# Nanobody design against a Chloroflexota DUF1450 protein

The target is a DUF1450 domain-containing protein from Chloroflexota.

Target sequence: MPKNSHKVKLALKYCGSCNPHVDLTRIARHLTKVAEARGDFQLVPLPEDGIDVVVILCGCPRACGNKAEVRARAGQSLLTAGESVNGRHVPEAHLPSTVEQELIKILDS

Starting nanobody, numbered sequentially rather than by an antibody scheme: QVQLQESGGGLVQPGGSLRLSCAASGSTSNIDSMGWYRQPPGKQREWVATIFFEGLILYADSVKGRFAISRDNAKNTVYLQMNDLKPEDTAVYYCNAEADDENSWGQGTQVTVSS

Predicted complex (target, then binder):
């Protein structure tokens, strides 16, 4: 994605899970820090236009927020559901860094 | 299914302050975030601020440091404190609520910053 006029827009979508297995706040705060440090993307709310990536934050493996309507809001999506990122098992302590690594792969492609 | 009611708009001089309120009613248990957008005269709607009920707060660069979004802990009501208002802040301000995969919008409240 070229950076000449706009930063990459990244939206967060929290799932409405009643029993989260992981701390989603740690992931969201980490991405805020990464955005501030890198400067090549910004966090925006889901109703915003022109979203490049949506990160779907689900606290449990059911991933109730991983709906086609949510994925369609962006050019690409990244799912974290419980202790997994895009279907791969990731221990909770590594979720923030793993989500960051997957995001960087999207940004560099 | 979520009903949103904005209030607090009005006419204010440059440098002044206003506080907008947005009360959510109806099927509010699944609201993930609430926020404010604005549409200046003759321009497209633009994002202003969002509060995720999980706790994260985001601001558009144009209002950062001047506007503050907050939520009443006991209610589904959010506020936008607008300080150091400028003529370019003139717009209809819309409340938004994201619930599950649906968006709800209020009817808007006019903010006019003019000497």
């Amino acid at each position: 994605m070229p950076k000449n006029s706009h930063k990459v827009k990244l939206a967060l979508k929290y799932c409405g899970s009643c029993n989260p297995h992981v701390d989603l706040t740690r992931i969201a705060r980490h991405l805020t820090k990464v955005a501030e440090a890198r400067g090549d993307f910004q966090l925006v709310p889901l109703p915003e236009d022109g979203i490049d990536v949506v990160v779907i934050l689900c606290g449990c493996p059911r991933a109730c927020g991983n709906k086609a309507e949510v994925r369609a809001r962006a050019g690409q999506s990244l799912l974290t559901a419980g202790e997994s990122v895009n279907g791969r098992h990731v221990p909770e302590a590594h979720l923030p860094s793993t989500v960051e690594q997957e995001l960087i792969k999207i940004l560099d492609s | 299914q979520v009903q949103l009611q904005e209030s607090g708009g009005g006419l204010v001089q440059p440098g002044g302050s206003l506080r907008l309120s947005c009360a959510a009613s109806g099927s509010t248990s699944n609201i993930d975030s609430m926020g404010w957008y604005r549409q200046p005269p003759g321009k497209q709607r633009e994002w202003v601020a969002t509060i995720f009920f999980e706790g994260l707060i985001l601001y558009a660069d144009s209002v950062k440091g001047r506007f503050a979004i907050s939520r009443d802990n006991a209610k589904n009501t959010v506020y936008l404190q607008m300080n150091d208002l400028k003529p370019e802040d003139t717009a209809v301000y819309y409340c938004n609520a994201e619930a599950d995969d649906e968006n709800s919008w209020g009817q808007g409240t006019q903010v006019t910053v003019s000497s």

All structures here are predicted, and the binding outcomes are computed from them, not measured.

1. The binder takes glycine in place of Thr50, arginine in place of Leu56 and isoleucine in place of Asp101. On the target, the old residues respectively rest on Pro45, graze the patch around Ala28, and meet Lys67 and Glu69. Predicted affinity is far lower. No reliable complex emerges, and the three effects cannot be separated.

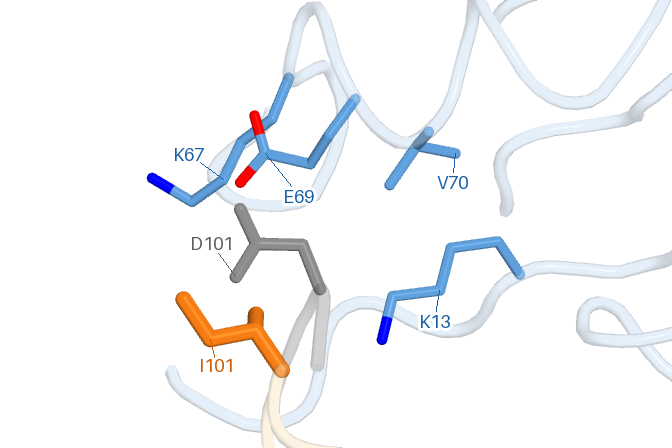
Isoleucine in place of Asp101 near target Lys67 and Glu69, with the old side chain gray, the new one orange and target residues blue. Each close-up shows one of several predicted models, with close polar atoms joined by dashes; the description keeps to bonds found in a majority of the models.

2. Threonine goes in place of Phe52, a CDR2 residue lying against target Leu12 and Tyr14. The variant ranks far lower. The model cannot place it with confidence, which suggests that a small polar side chain covers this hydrophobic patch poorly.

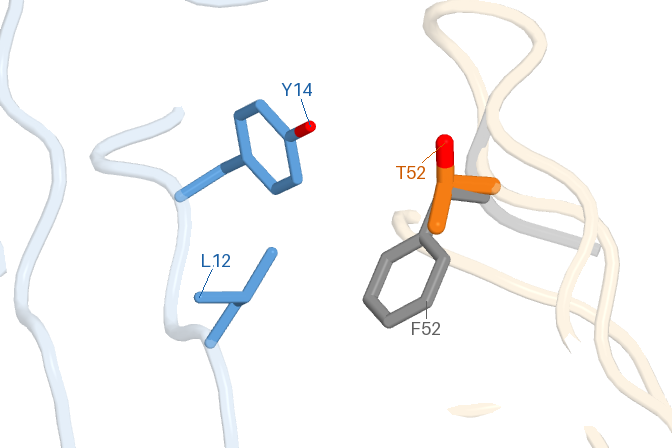
Threonine in place of Phe52, beside target Leu12 and Tyr14.

3. Tyrosine goes in place of Phe52, at the same target patch of Leu12 and Tyr14. This is expected to help, and it becomes the running best. The ring keeps both contacts, and binder Glu54 gains a backbone hydrogen bond with target Thr25, although some packing elsewhere is lost. Tyrosine may preserve the aromatic fit while subtly resettling the loop.

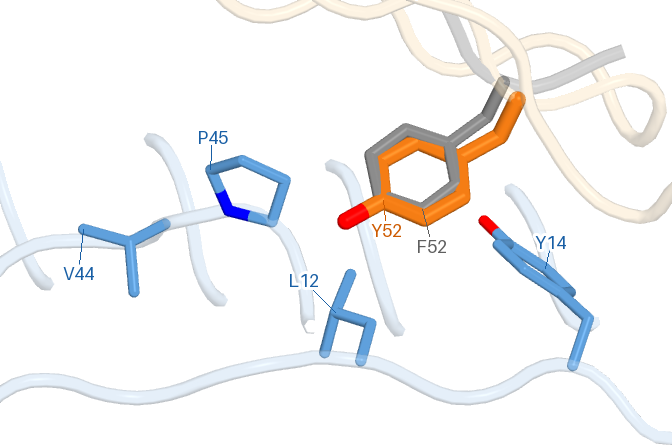
Tyrosine in place of Phe52, with target Leu12, Tyr14, Val44 and Pro45.

4. CDR2 receives valine in place of Tyr52 and arginine in place of Glu54. Both old residues touch target Tyr14, with the first also reaching Leu12 and the second Thr25. The pair ranks lower than the running best. Both new residues still meet Tyr14, but the lost Leu12 packing and Thr25 hydrogen bond may account for the drop.

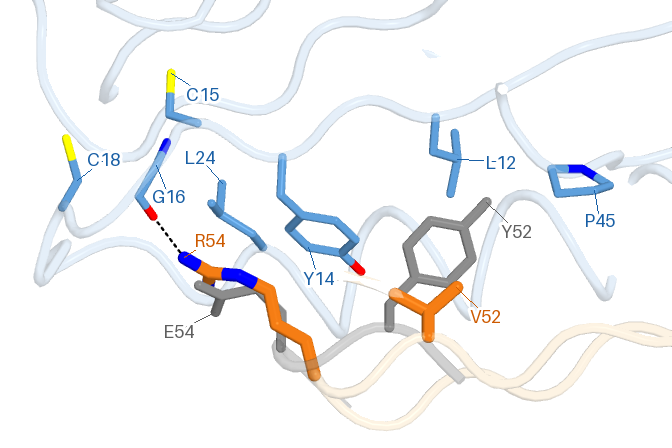
Valine in place of Tyr52 and arginine in place of Glu54, near target Leu12 and Tyr14.

5. The only replacement is arginine in place of Tyr52, whose ring covers target Leu12 and Tyr14. Predicted affinity is lower. Arginine retains only Tyr14, and the binder shifts, exchanging some salt bridges for others. A flexible, charged chain probably seats the loop less well than a ring.

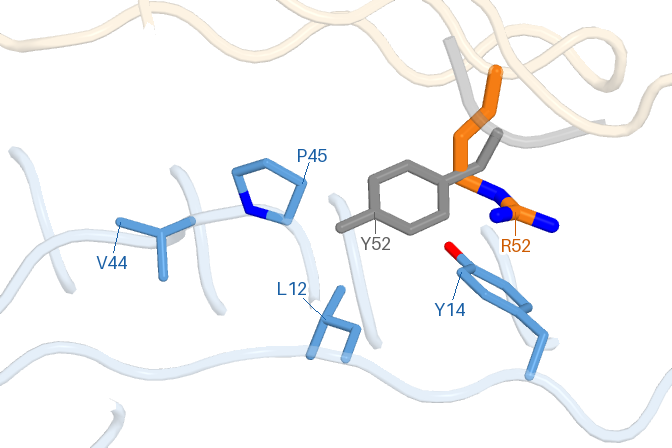
Arginine in place of Tyr52, beside target Leu12 and Tyr14.

6. In CDR3, asparagine goes in place of Asp100, which has a backbone hydrogen bond with target Lys13. The ranking is essentially unchanged, and the running best stays. Asn100 finds no lasting partner, but binder Asp101 forms a salt bridge with Lys13, possibly compensating.

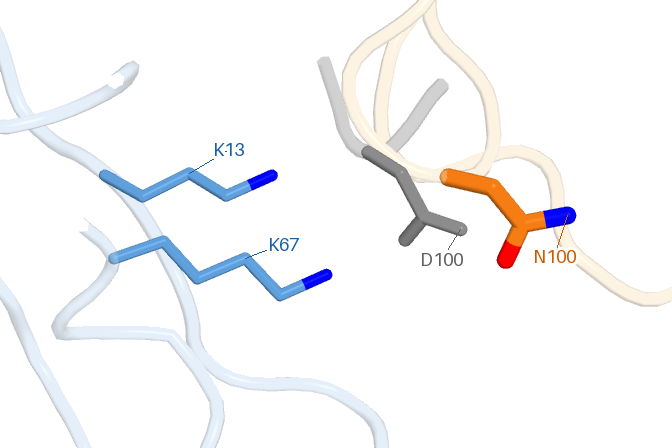
Asparagine in place of Asp100, near target Lys13 and Lys67.

7. This trial puts glutamine in place of Tyr52, alanine in place of Leu56 and methionine in place of Glu98. The tyrosine covers target Leu12 and Tyr14, which the leucine also brushes, while the glutamate touches target Leu46 and pairs with Arg73. By the model, binding is far less likely. No dependable pose results, perhaps because a ring and a charge pair disappear together.

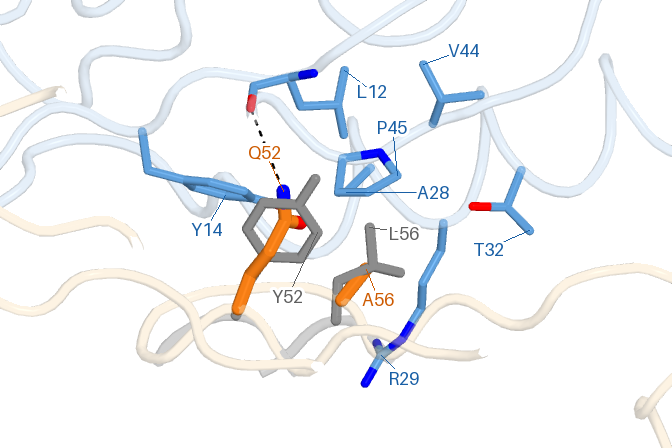
Glutamine in place of Tyr52 and alanine in place of Leu56, near target Leu12, Tyr14 and Ala28.

8. The binder takes arginine in place of Met34, phenylalanine in place of Glu54 and proline in place of Asp100. Met34 has no stable target contact, while the other two make backbone hydrogen bonds with target Thr25 and Lys13, respectively. The set is expected to hurt. Phe54 lies against target Tyr14, Thr25 and Ala28, and Arg34 finds no partner. Both hydrogen bonds vanish, which may outweigh the added packing.

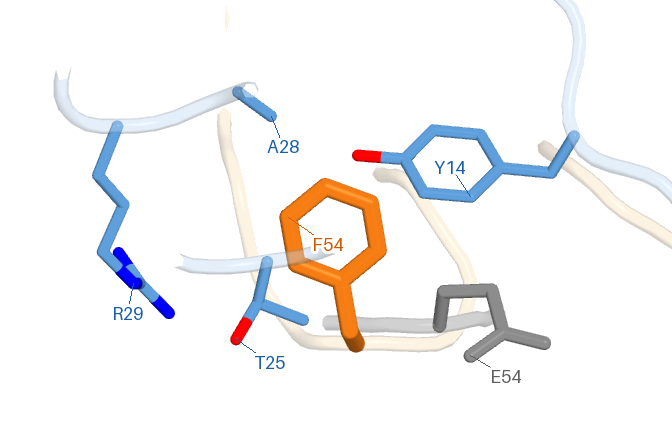
Phenylalanine in place of Glu54, with target Tyr14, Thr25 and Ala28.

9. Glycine goes in place of Asp32, a CDR1 residue paired with target Lys13, and serine in place of Gly55, which skims target Arg29. Predicted affinity is about level, and neither is kept. Neither new residue holds a contact, but fresh packing on target Val44 and Pro47 may offset the lost salt bridge.

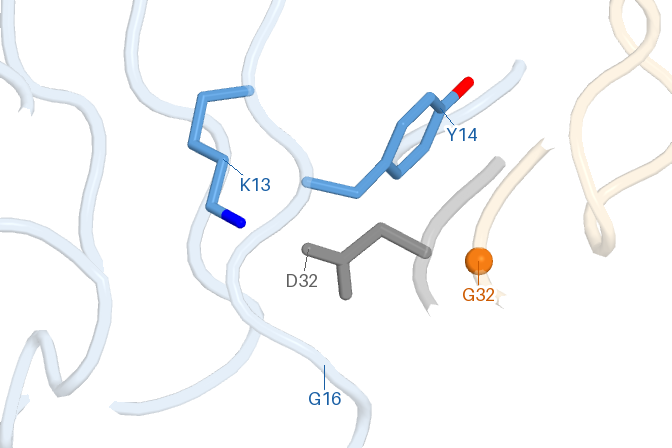
Glycine in place of Asp32, near target Lys13, Tyr14 and Gly16.

10. Glutamine in place of Asp32 comes with tyrosine in place of Leu58, changing the partners of target Lys13 and Leu43. The design ranks far lower and has no trustworthy pose. Since the previous trial tolerates losing Asp32, crowding by the larger Tyr58 is a plausible but untested cause.

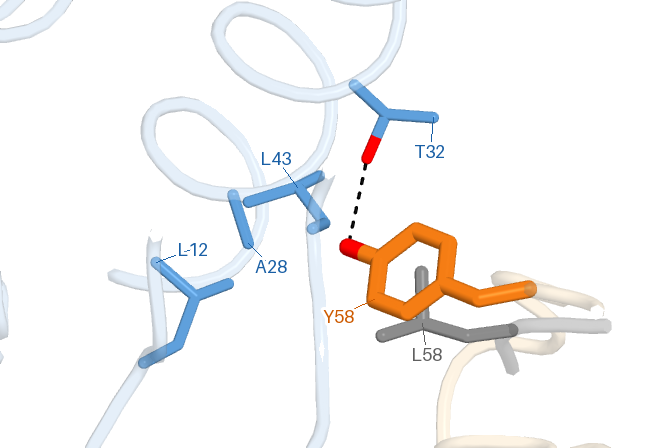
Tyrosine in place of Leu58, near target Leu12, Thr32 and Leu43.

11. The replacements are valine in place of Tyr52, aspartate in place of Glu98 and serine in place of Asp101. The ring rests on target Leu12 and Tyr14, and both acids engage target Arg73. Predicted affinity is much lower. The model settles on no clear complex, and losing the ring probably contributes, though nothing isolates it here.

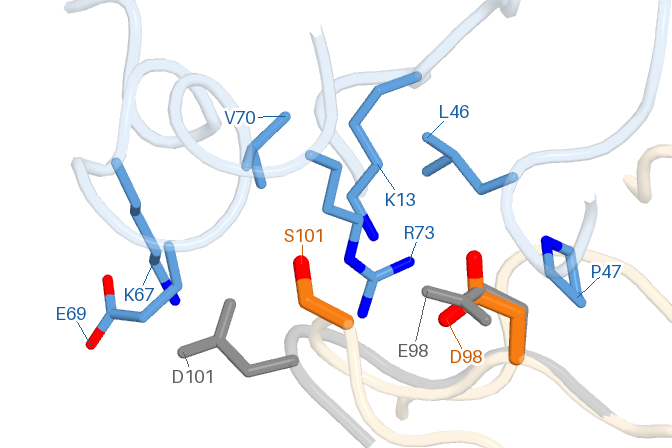
Aspartate in place of Glu98 and serine in place of Asp101, laid onto the earlier design's pose near target Lys13, Leu46 and Arg73.

12. Leucine goes in place of Asp32, the partner of target Lys13, and phenylalanine in place of Asn103, a CDR3 residue now without a steady contact. The design is more likely to bind, by the model, and becomes the running best. Phe103 lies on target Leu46 and Pro47, while Leu32 makes only glancing contacts. Binder Glu98 and Asp101 take over pairing with Lys13, so the gain may reflect added hydrophobic contact with that charge still satisfied.

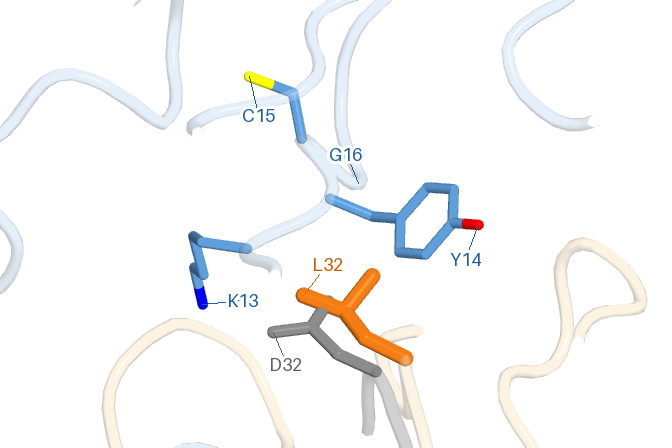
Leucine in place of Asp32, beside target Lys13, Tyr14 and Gly16.

13. The binder takes tryptophan in place of Glu54, histidine in place of Leu56 and asparagine in place of Asp101. On the target, the first old residue meets Tyr14 and Thr25, the second Ala28, and the third Lys13 and Lys67. The combination is expected to hurt greatly. His56 and Asn101 hydrogen-bond to target Thr32 and Lys13, and Trp54 packs without bonding to Thr25. Removing two acids while adding bulk may be too costly.

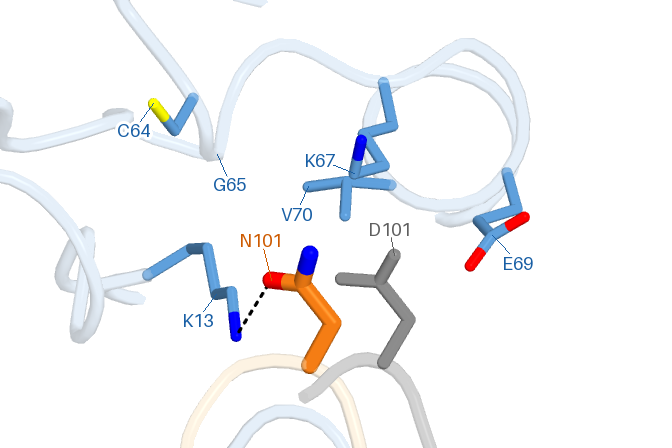
Asparagine in place of Asp101, near target Lys13, Lys67 and Glu69.

14. Serine goes in place of Glu54, which meets target Tyr14 and Thr25, and tryptophan in place of Asp101, which bridges target Lys13 and Lys67. This ranks lower. Ser54 hydrogen-bonds to Tyr14 and Trp101 leans on Lys67, apparently too little to replace the Thr25 bond and the salt bridges together.

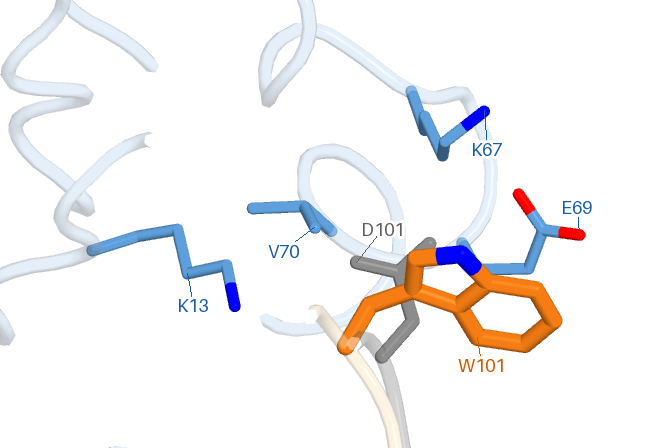
Tryptophan in place of Asp101, near target Lys13 and Lys67.

15. CDR3 receives leucine in place of Ala99, which has no regular partner, and histidine in place of Asp101, which pairs with target Lys13 and Lys67. Predicted affinity hardly moves, and the running best stands. Leu99 makes a backbone hydrogen bond with Lys13 and His101 rests on Lys67, perhaps balancing the lost salt bridges.

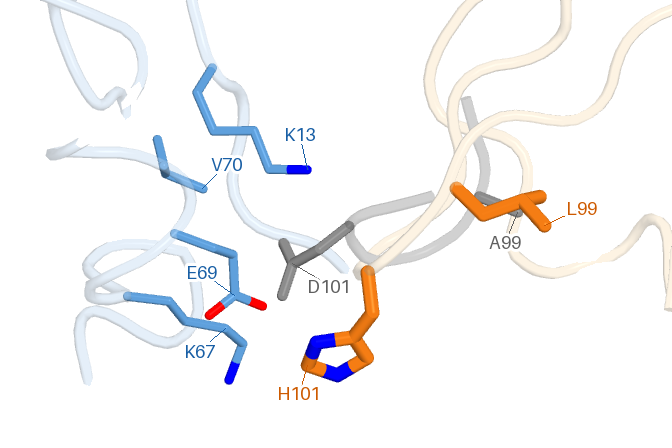
Leucine in place of Ala99 and histidine in place of Asp101, near target Lys13 and Lys67.

16. Valine goes in place of Leu56, which touches target Ala28, and glutamate in place of Phe103, which covers target Leu46 and Pro47. By the model, binding is less likely. Val56 keeps its contact, while Glu103 pairs with target Arg73 but leaves Leu46. That patch may prefer a ring to a charge, although the shorter valine could also matter.

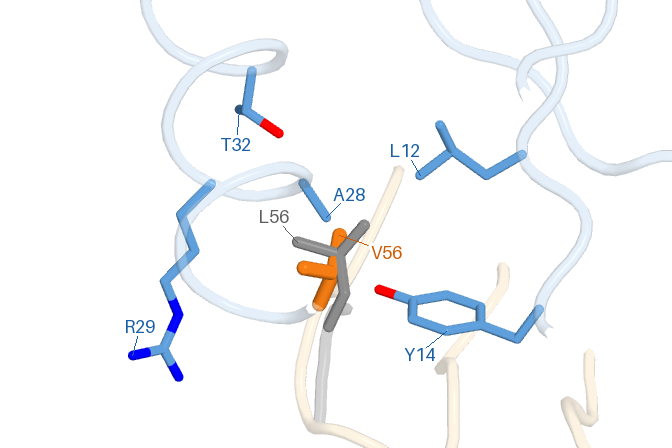
Valine in place of Leu56, near target Ala28, Arg29 and Thr32.

17. This trial puts alanine in place of Ser33, aspartate in place of Glu54 and tyrosine in place of Glu102. Of these, only Glu54 steadily touches the target, at Tyr14 and Thr25. Predicted affinity is higher, and all three join the running best. Asp54 hydrogen-bonds to both residues, and binder Asp61 gains a salt bridge with target Lys7. The shorter acid may fit better, but Ala33 and Tyr102, which have no steady contacts, could act indirectly.

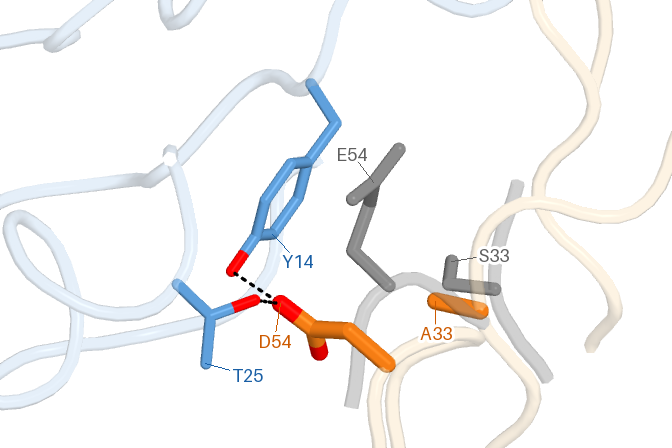
Aspartate in place of Glu54 and alanine in place of Ser33, with target Tyr14 and Thr25.

18. Arginine goes in place of Tyr52, which now rests only on target Tyr14. The variant ranks far lower. Arginine still reaches that ring, but binder Phe53 loses contact with it, and binder Glu98 loses its salt bridge with target Lys13. Tyr52 therefore seems to support contacts beyond its own.

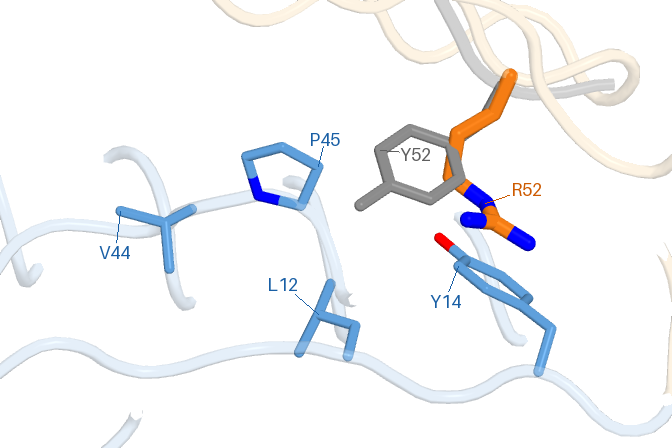
Arginine in place of Tyr52, with target Leu12, Tyr14, Val44 and Pro45.

The best design overall comes from trial 17 and ranks far higher than the start. It carries the new residues Leu32, Ala33, Tyr52, Asp54, Tyr102 and Phe103, and its interface is predicted with confidence.

Final sequence: QVQLQESGGGLVQPGGSLRLSCAASGSTSNILAMGWYRQPPGKQREWVATIYFDGLILYADSVKGRFAISRDNAKNTVYLQMNDLKPEDTAVYYCNAEADDYFSWGQGTQVTVSS

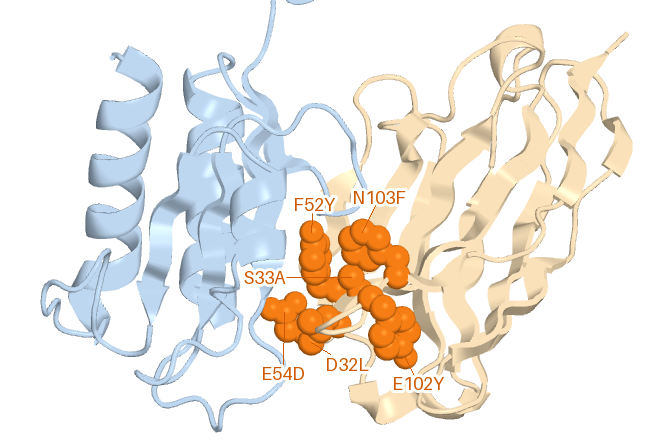
The final complex, with the target pale blue, the binder pale orange and side chains that differ from the start as orange spheres.

The predictions most clearly favor an aromatic ring at binder position 52, preferably tyrosine, against target Tyr14. Binder Phe53 shares that surface, and a short acid at 54 hydrogen-bonds to target Tyr14 and Thr25. The target's hydrophobic stretch from Leu43 to Pro47 suits largely nonpolar partners, supplied by binder Tyr37, Trp47, Thr50, Leu58 and Phe103. Its lysines suit acids: binder Glu98 and Asp100 pair with target Lys13, Asp101 with target Lys67, and Asp61 with target Lys7. Some individual acids appear dispensable when neighbors compensate.

The predictions disfavor threonine or arginine at binder position 52. With less certainty, because these replacements come only in combinations, they also argue against bulky residues at 54 or 58, a negative charge at 103, and replacing Leu56 or Glu98.